The target is a PqqD family protein from a Bdellovibrionales bacterium.

Target sequence: METYRQNPSIAWNVIGDQVVALSLGEERRIHEFSEVASVIWQHLNSGINFEELHQVVVDQFEVEPAEARKDLRDLLDDLTAKGLVEVHP

Starting nanobody (VHH) binder, numbered sequentially along the chain: QVQLQESGGGLVQAGGSLRLSCAASGRLSRLDTMGWFRKAPGKEREFVAAINWKDGNTYYADSVKGRFAFSRDNAKNTVYLQMNSLKPEDTAVYYCVAARRFSINITEEDAYDYWGQGTQVTVSS

The predicted pose of the binder on its target:
């Protein structure tokens, strides 16, 4: 199972219940996370697979499980493309 | 789905004021953030303002900070953009936008899945 983890080179903090992260790659960028994205990010502090992370989301938020699966996939793909998250086989 | 309907655009002289409204309907539990983008002729669309749907916290582009005030009316599922001290460079089509709860970078277009049809604001000198 693939696992997802924060890129350890990313500086981040929680400001007003929202995660703010700084990427330092080719393009320096401050990233402001939404409510659900902030919770997801904090669970990525150590390796976690997709199904475990989906369970965190459905346990903590009033969401339709199938819609949350699609939204979580989209978020993880976006975070990976931006270099904020690493995928490990 | 979520539907967004803008109103309140029009023609105003420089230094004047307008209030834009955006009514939201549909599956509103999906909303995290509502906002406004604008498109001026010959320019790319740009972020104007955003408001968190639940707590009402607001965010503004530097170009409008201090002049625009974003607010919400939860009873009507409506947000308002009060635009004061308007300048000719504020002339644009203004789009109401809404973001899913799984978004990052709320100042970027790709954070927003739901877009209104736009309302024209024209500021004459």

All structures are computed, and each effect on binding is inferred from a prediction of the interface rather than measured.

The first round makes the mutation I104V in the binder's CDR3, where Ile104 rests against target Phe33 and Lys82. The variant underperforms the starting design in silico and cannot be placed on the target with confidence. Valine keeps the branched shape but is one carbon shorter, so it may not reach far enough to preserve the packing.

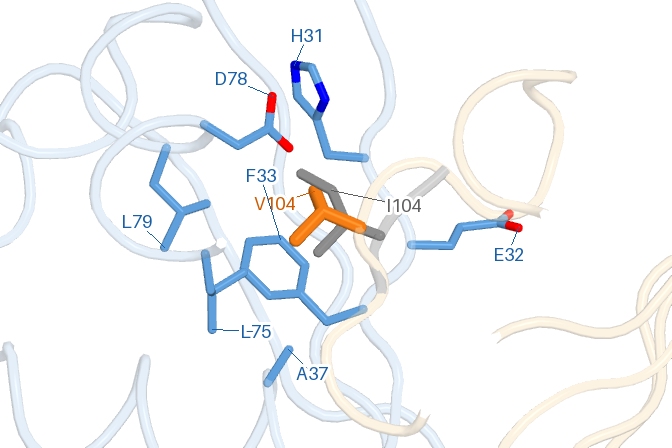
Close-up of I104V near target His31, Phe33 and Leu79, with the old side chain gray, the new one orange and target residues blue. Each close-up shows one of several predicted models, with close polar atoms joined by dashes; the description keeps to bonds found in a majority of the models.

Round 2 tests N105R at the next CDR3 position. Binder Asn105 lies against target His31 and hydrogen-bonds to it, while its backbone pairs with that of target Glu32. The result is a predicted loss, with no reliable binding mode. Arginine may be too long for this site, and its charge could be unwelcome near target Arg29 and Lys82.

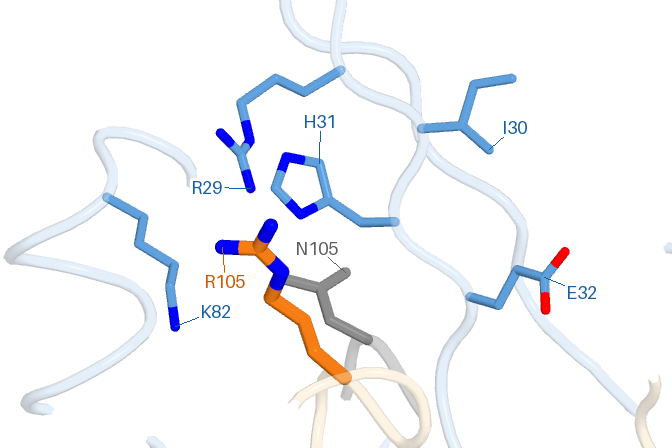
Mutation N105R is shown with target Arg29, His31, Glu32 and Lys82.

In round 3, R101L replaces a CDR3 arginine that makes backbone hydrogen bonds to target Ser34 and Val36, leans on Val36 and hydrogen-bonds to the backbone of target Glu62. Leucine underperforms in silico, and its contacts are uncertain. A hydrocarbon side chain cannot donate the bond to Glu62, which may account for the loss.

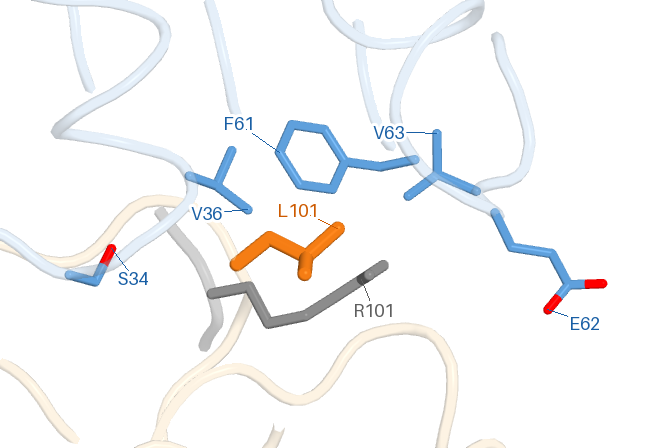
The R101L site is drawn with target Ser34, Val36 and Glu62.

Round 4 returns to binder Ile104, the partner of target Phe33 and Lys82, with I104T. A loss is predicted, and the complex is poorly defined. Threonine is shorter and more polar than isoleucine, so, like valine, it probably offers too little hydrophobic surface to the aromatic ring.

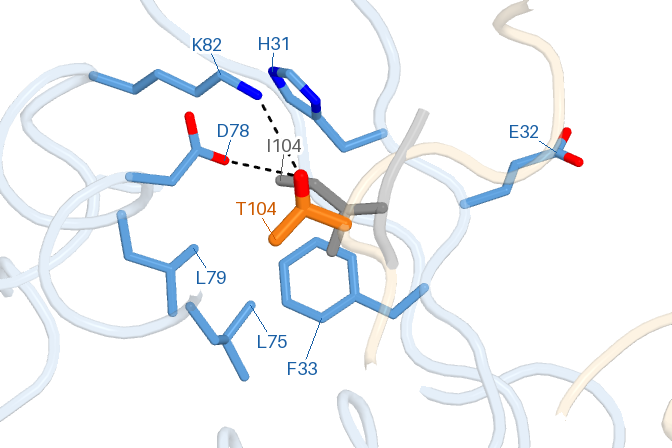
Mutation I104T appears among target Phe33, Leu75, Leu79 and Lys82.

Round 5 introduces N105K at the binder asparagine that hydrogen-bonds to target His31 and Glu32. The variant underperforms in silico, without a dependable pose. Lysine shares arginine's length and positive charge, strengthening the inference that such side chains fit poorly between the target's basic residues.

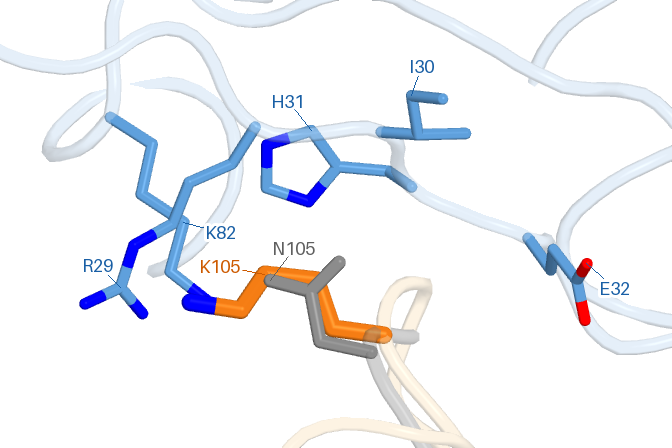
Target Arg29, His31, Glu32 and Lys82 are shown around N105K.

In round 6, I104L changes the branching of the binder side chain that meets target Phe33 and Lys82. This brings a predicted loss and an uncertain placement. Because leucine matches isoleucine in size and is similarly hydrophobic, the three substitutions together suggest that the site is sensitive to exact shape.

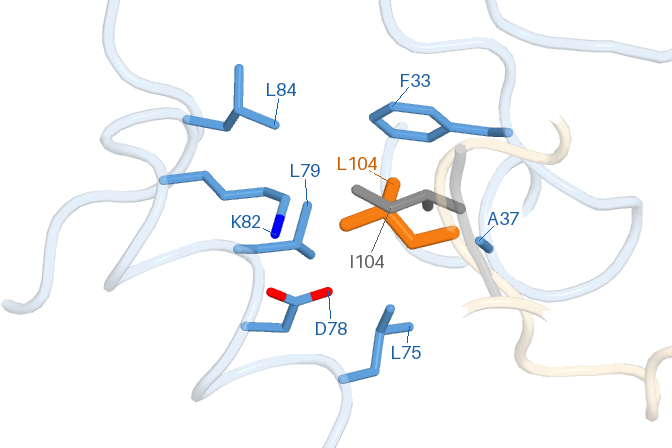
Mutation I104L is drawn with target Phe33, Leu79, Lys82 and Leu84.

Round 7 makes D110N, neutralizing a CDR3 aspartate that has no persistent contact with the target. It underperforms in silico, leaving the starting design as the running best. No trustworthy pose emerges, and the contacts do not explain the loss.

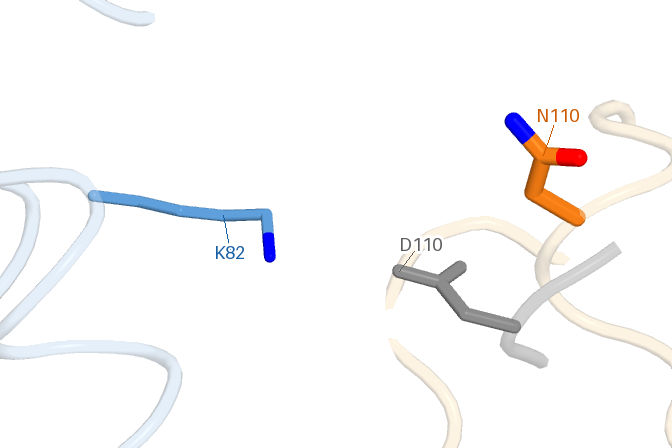
The D110N site is shown with target Lys82.

Round 8 tests F102A in CDR3, where Phe102 contacts target Val36, Ile40, Val57, Ala68, Asp71 and Leu72. The predicted gain is large, and the variant becomes the running best. Ala102 sits against target Val36 and Ala37. Elsewhere, binder Asp32 gains hydrogen bonds to target Ser34 and the Val36 backbone, and binder Arg30 now touches target Val63. Binder Lys54 and Arg100 lose their salt bridges to target Glu35 and Asp71, respectively, and binder Arg101 loses its backbone bond to target Ser34. Despite its many contacts, the bulky ring may have kept the neighboring loops from settling onto the target.

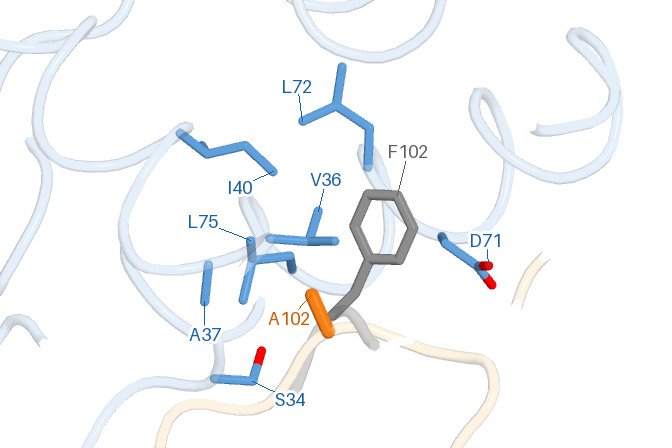
Mutation F102A appears with target Val36, Ala37, Ile40, Asp71 and Leu72.

In round 9, D32H alters CDR1 of this running best. Binder Asp32 hydrogen-bonds to target Ser34 and the backbones of Glu35 and Val36, and touches Val36, while lying near the like charge of Glu35. The variant underperforms by a wide margin in silico and has no confidently modelled position. A compact carboxylate is well suited to accepting bonds from backbone amides, and the larger histidine probably cannot reproduce that network.

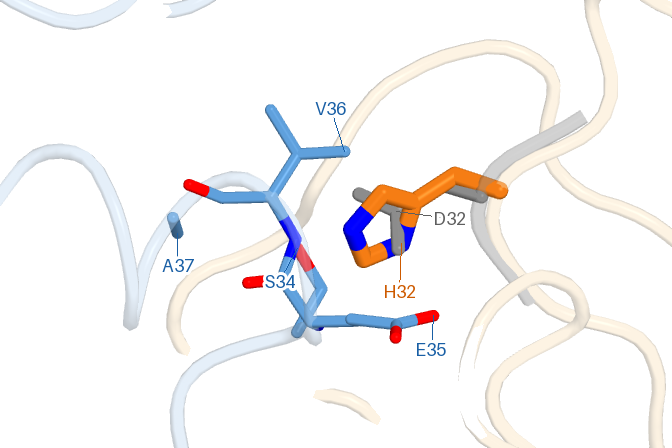
The D32H variant is laid onto the earlier design's pose, with target Ser34, Glu35, Val36 and Ala37.

Round 10 makes N105D. In the running best, binder Asn105 hydrogen-bonds to target Arg29 and His31 and pairs with the Glu32 backbone. The outcome is a predicted loss. Asp105 keeps the His31 and Glu32 bonds and forms salt bridges with target Arg29 and Lys82, but binder Ile104 no longer touches Lys82. The new ion pairs may not repay that lost packing and the cost of stripping water from a charge. Both signs of charge have now fared worse than the neutral amide.

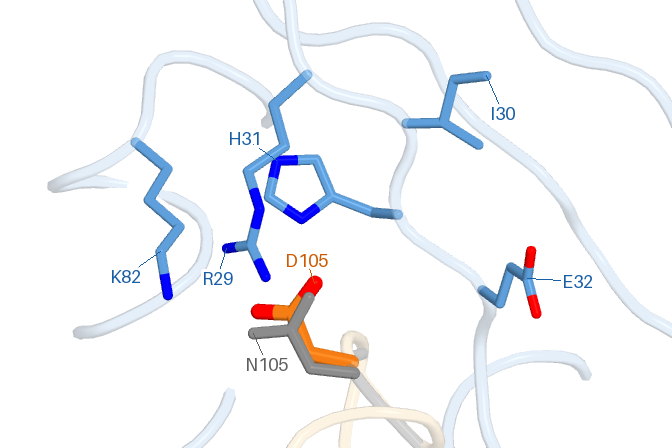
Mutation N105D is shown beside target Arg29, His31, Glu32 and Lys82.

Round 11 tests D55N in CDR2. Binder Asp55 lies against target Glu35 and hydrogen-bonds to it through its backbone, with its charge close to both Glu35 and target Asp17. A large loss is predicted. Asn55 touches and hydrogen-bonds to Glu35, and binder Asp32 is no longer near that carboxylate, but the backbone bond from position 55 is gone, as is the bond from binder Lys54 to the target Gln60 backbone. A shift in CDR2 may outweigh the relief of repulsion, although the contacts hardly explain so large an effect.

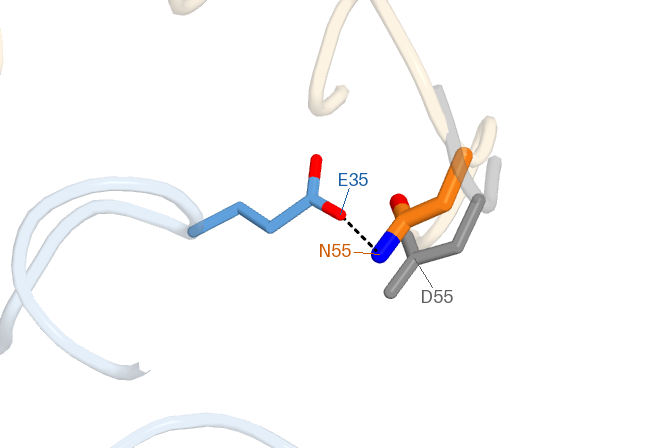
The D55N site is drawn with target Glu35.

In round 12, S103V replaces a CDR3 serine whose backbone hydrogen-bonds to target Ser34, including a bond between the two main chains. Valine underperforms severely in silico, and the binding mode is unresolved. Although those bonds do not use the serine side chain, a bulkier, branched group could prevent the close approach they require.

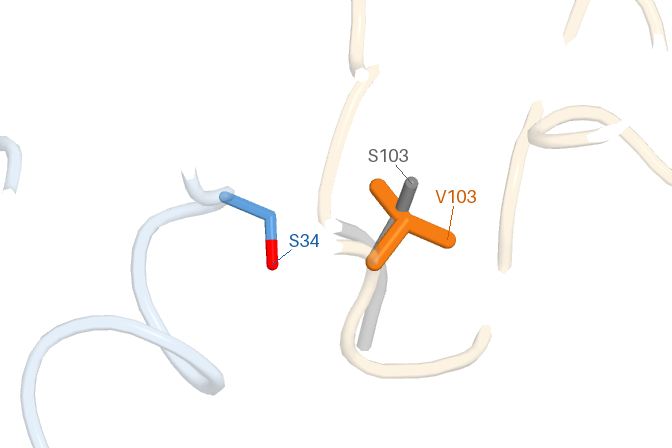
Mutation S103V appears beside target Ser34.

Round 13 makes N52G, removing a CDR2 side chain that rests on target Glu35. The variant performs about equally in silico and is not carried forward. Gly52 only grazes Glu35, while the backbone of binder Trp53 gains a hydrogen bond to it. Binder Lys54 switches its bond from the backbone of target Gln60 to that of Phe61, and binder Asp55 is no longer close to target Asp17. These adjustments plausibly offset the missing contact.

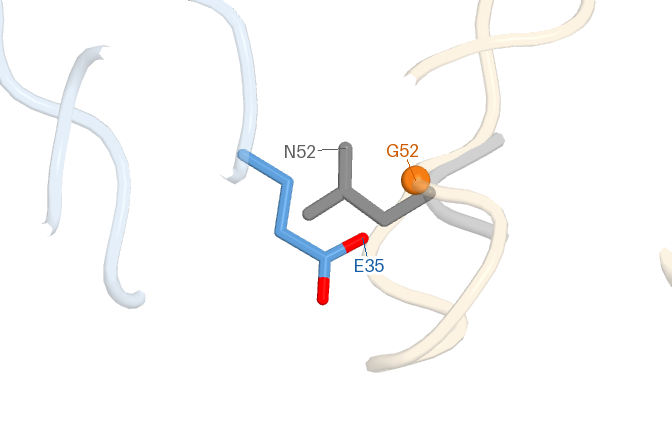
Target Glu35 is shown with the N52G site.

Round 14 introduces R30G in CDR1, where Arg30 lies against target Val63 and Glu67 and forms salt bridges with target Glu67 and Asp71. The variant outperforms the running best in silico and replaces it, now carrying F102A and R30G. Gly30 makes a main-chain hydrogen bond with the backbone of target Glu62. Glycine's small size and flexibility may let CDR1 approach this target loop in a way that is worth more than the salt bridges.

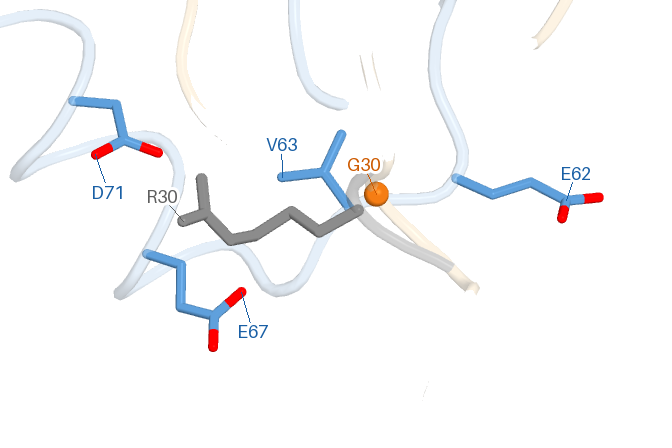
Mutation R30G is drawn with target Glu62, Val63, Glu67 and Asp71.

In round 15, T33S removes a methyl group from a CDR1 threonine that has only marginal contact with target Ser34 and Glu35. The predicted loss is large, and no reliable pose is found. Direct contacts do not explain this, but Thr33 may support the loop conformation that presents binder Asp32.

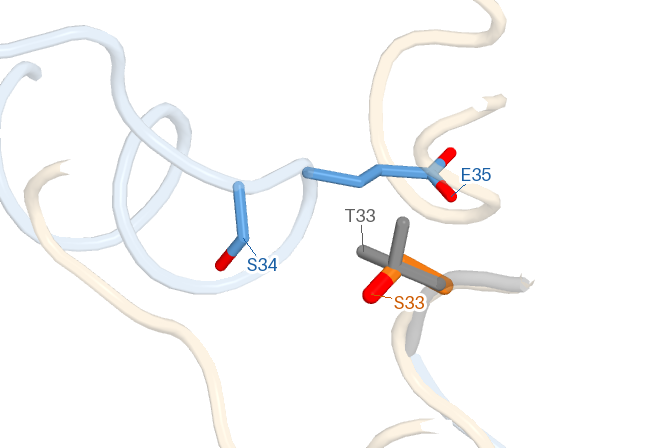
The T33S variant is laid onto the earlier design's pose, with target Ser34 and Glu35.

Round 16 applies D55N to the running best that includes R30G. Binder Asp55 again rests on target Glu35, bonds to it through its backbone and lies near the negative charges of target Asp17 and Glu35. Here the mutation gives a predicted gain and is kept. Asn55 retains both the packing and the backbone bond, and adds a side-chain hydrogen bond to Glu35. The background differs from round 11 only by R30G, so the effect of D55N depends on that mutation. Gly30 may permit a seating in which the amide relieves repulsion without sacrificing the backbone bond.

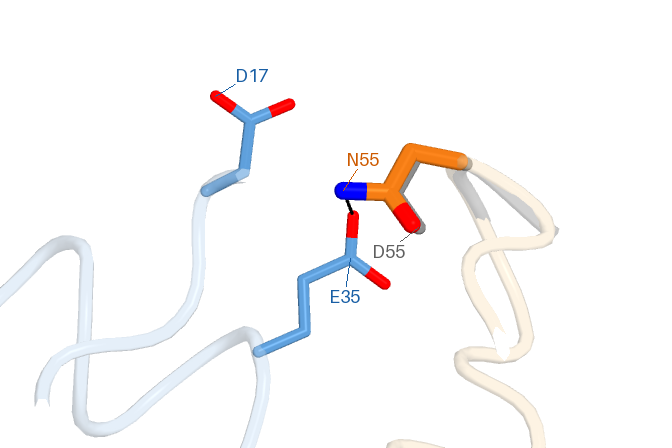
Mutation D55N is shown with target Asp17 and Glu35.

The best design overall carries R30G, D55N and F102A. It far outperforms the starting design in silico, and its interface is predicted with confidence.

Final sequence: QVQLQESGGGLVQAGGSLRLSCAASGRLSGLDTMGWFRKAPGKEREFVAAINWKNGNTYYADSVKGRFAFSRDNAKNTVYLQMNSLKPEDTAVYYCVAARRASINITEEDAYDYWGQGTQVTVSS

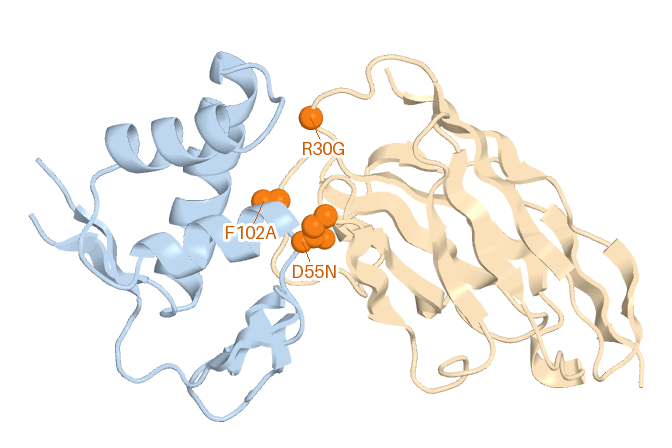
The whole final complex shows the target in pale blue and the binder in pale orange, with side chains that differ from the start as orange spheres.

The predictions favor a binder that fits closely along target residues His31 to Ala37. Binder residues 103 to 106 pair their backbone with target Glu32 and Ser34. The preferred side chains are a small alanine at 102, a small serine at 103, isoleucine at 104 against target His31, Phe33 and Leu79, and a neutral asparagine at 105. In CDR1, Asp32 supplies hydrogen bonds to target Ser34 through Val36, Thr33 is best retained, and glycine at 30 bonds to the target Glu62 backbone.

Beside target Glu35, a neutral amide at binder position 55 is favored with Gly30 but strongly disfavored with Arg30, while position 52 tolerates glycine. Binder Arg101, which ends up against target Asp71, is preferred to leucine in the starting design. Modelled salt bridges from binder Arg27 and Arg100 to target Glu67, and from binder Glu108 to target Arg29, flank the site, though no round tests them.

The predictions argue against extra bulk at binder positions 32, 102 and 103, a shorter or differently branched side chain at 104, and charge of either sign at 105. On this target they appear to reward close fit and backbone hydrogen bonding more than additional salt bridges or large hydrophobic groups.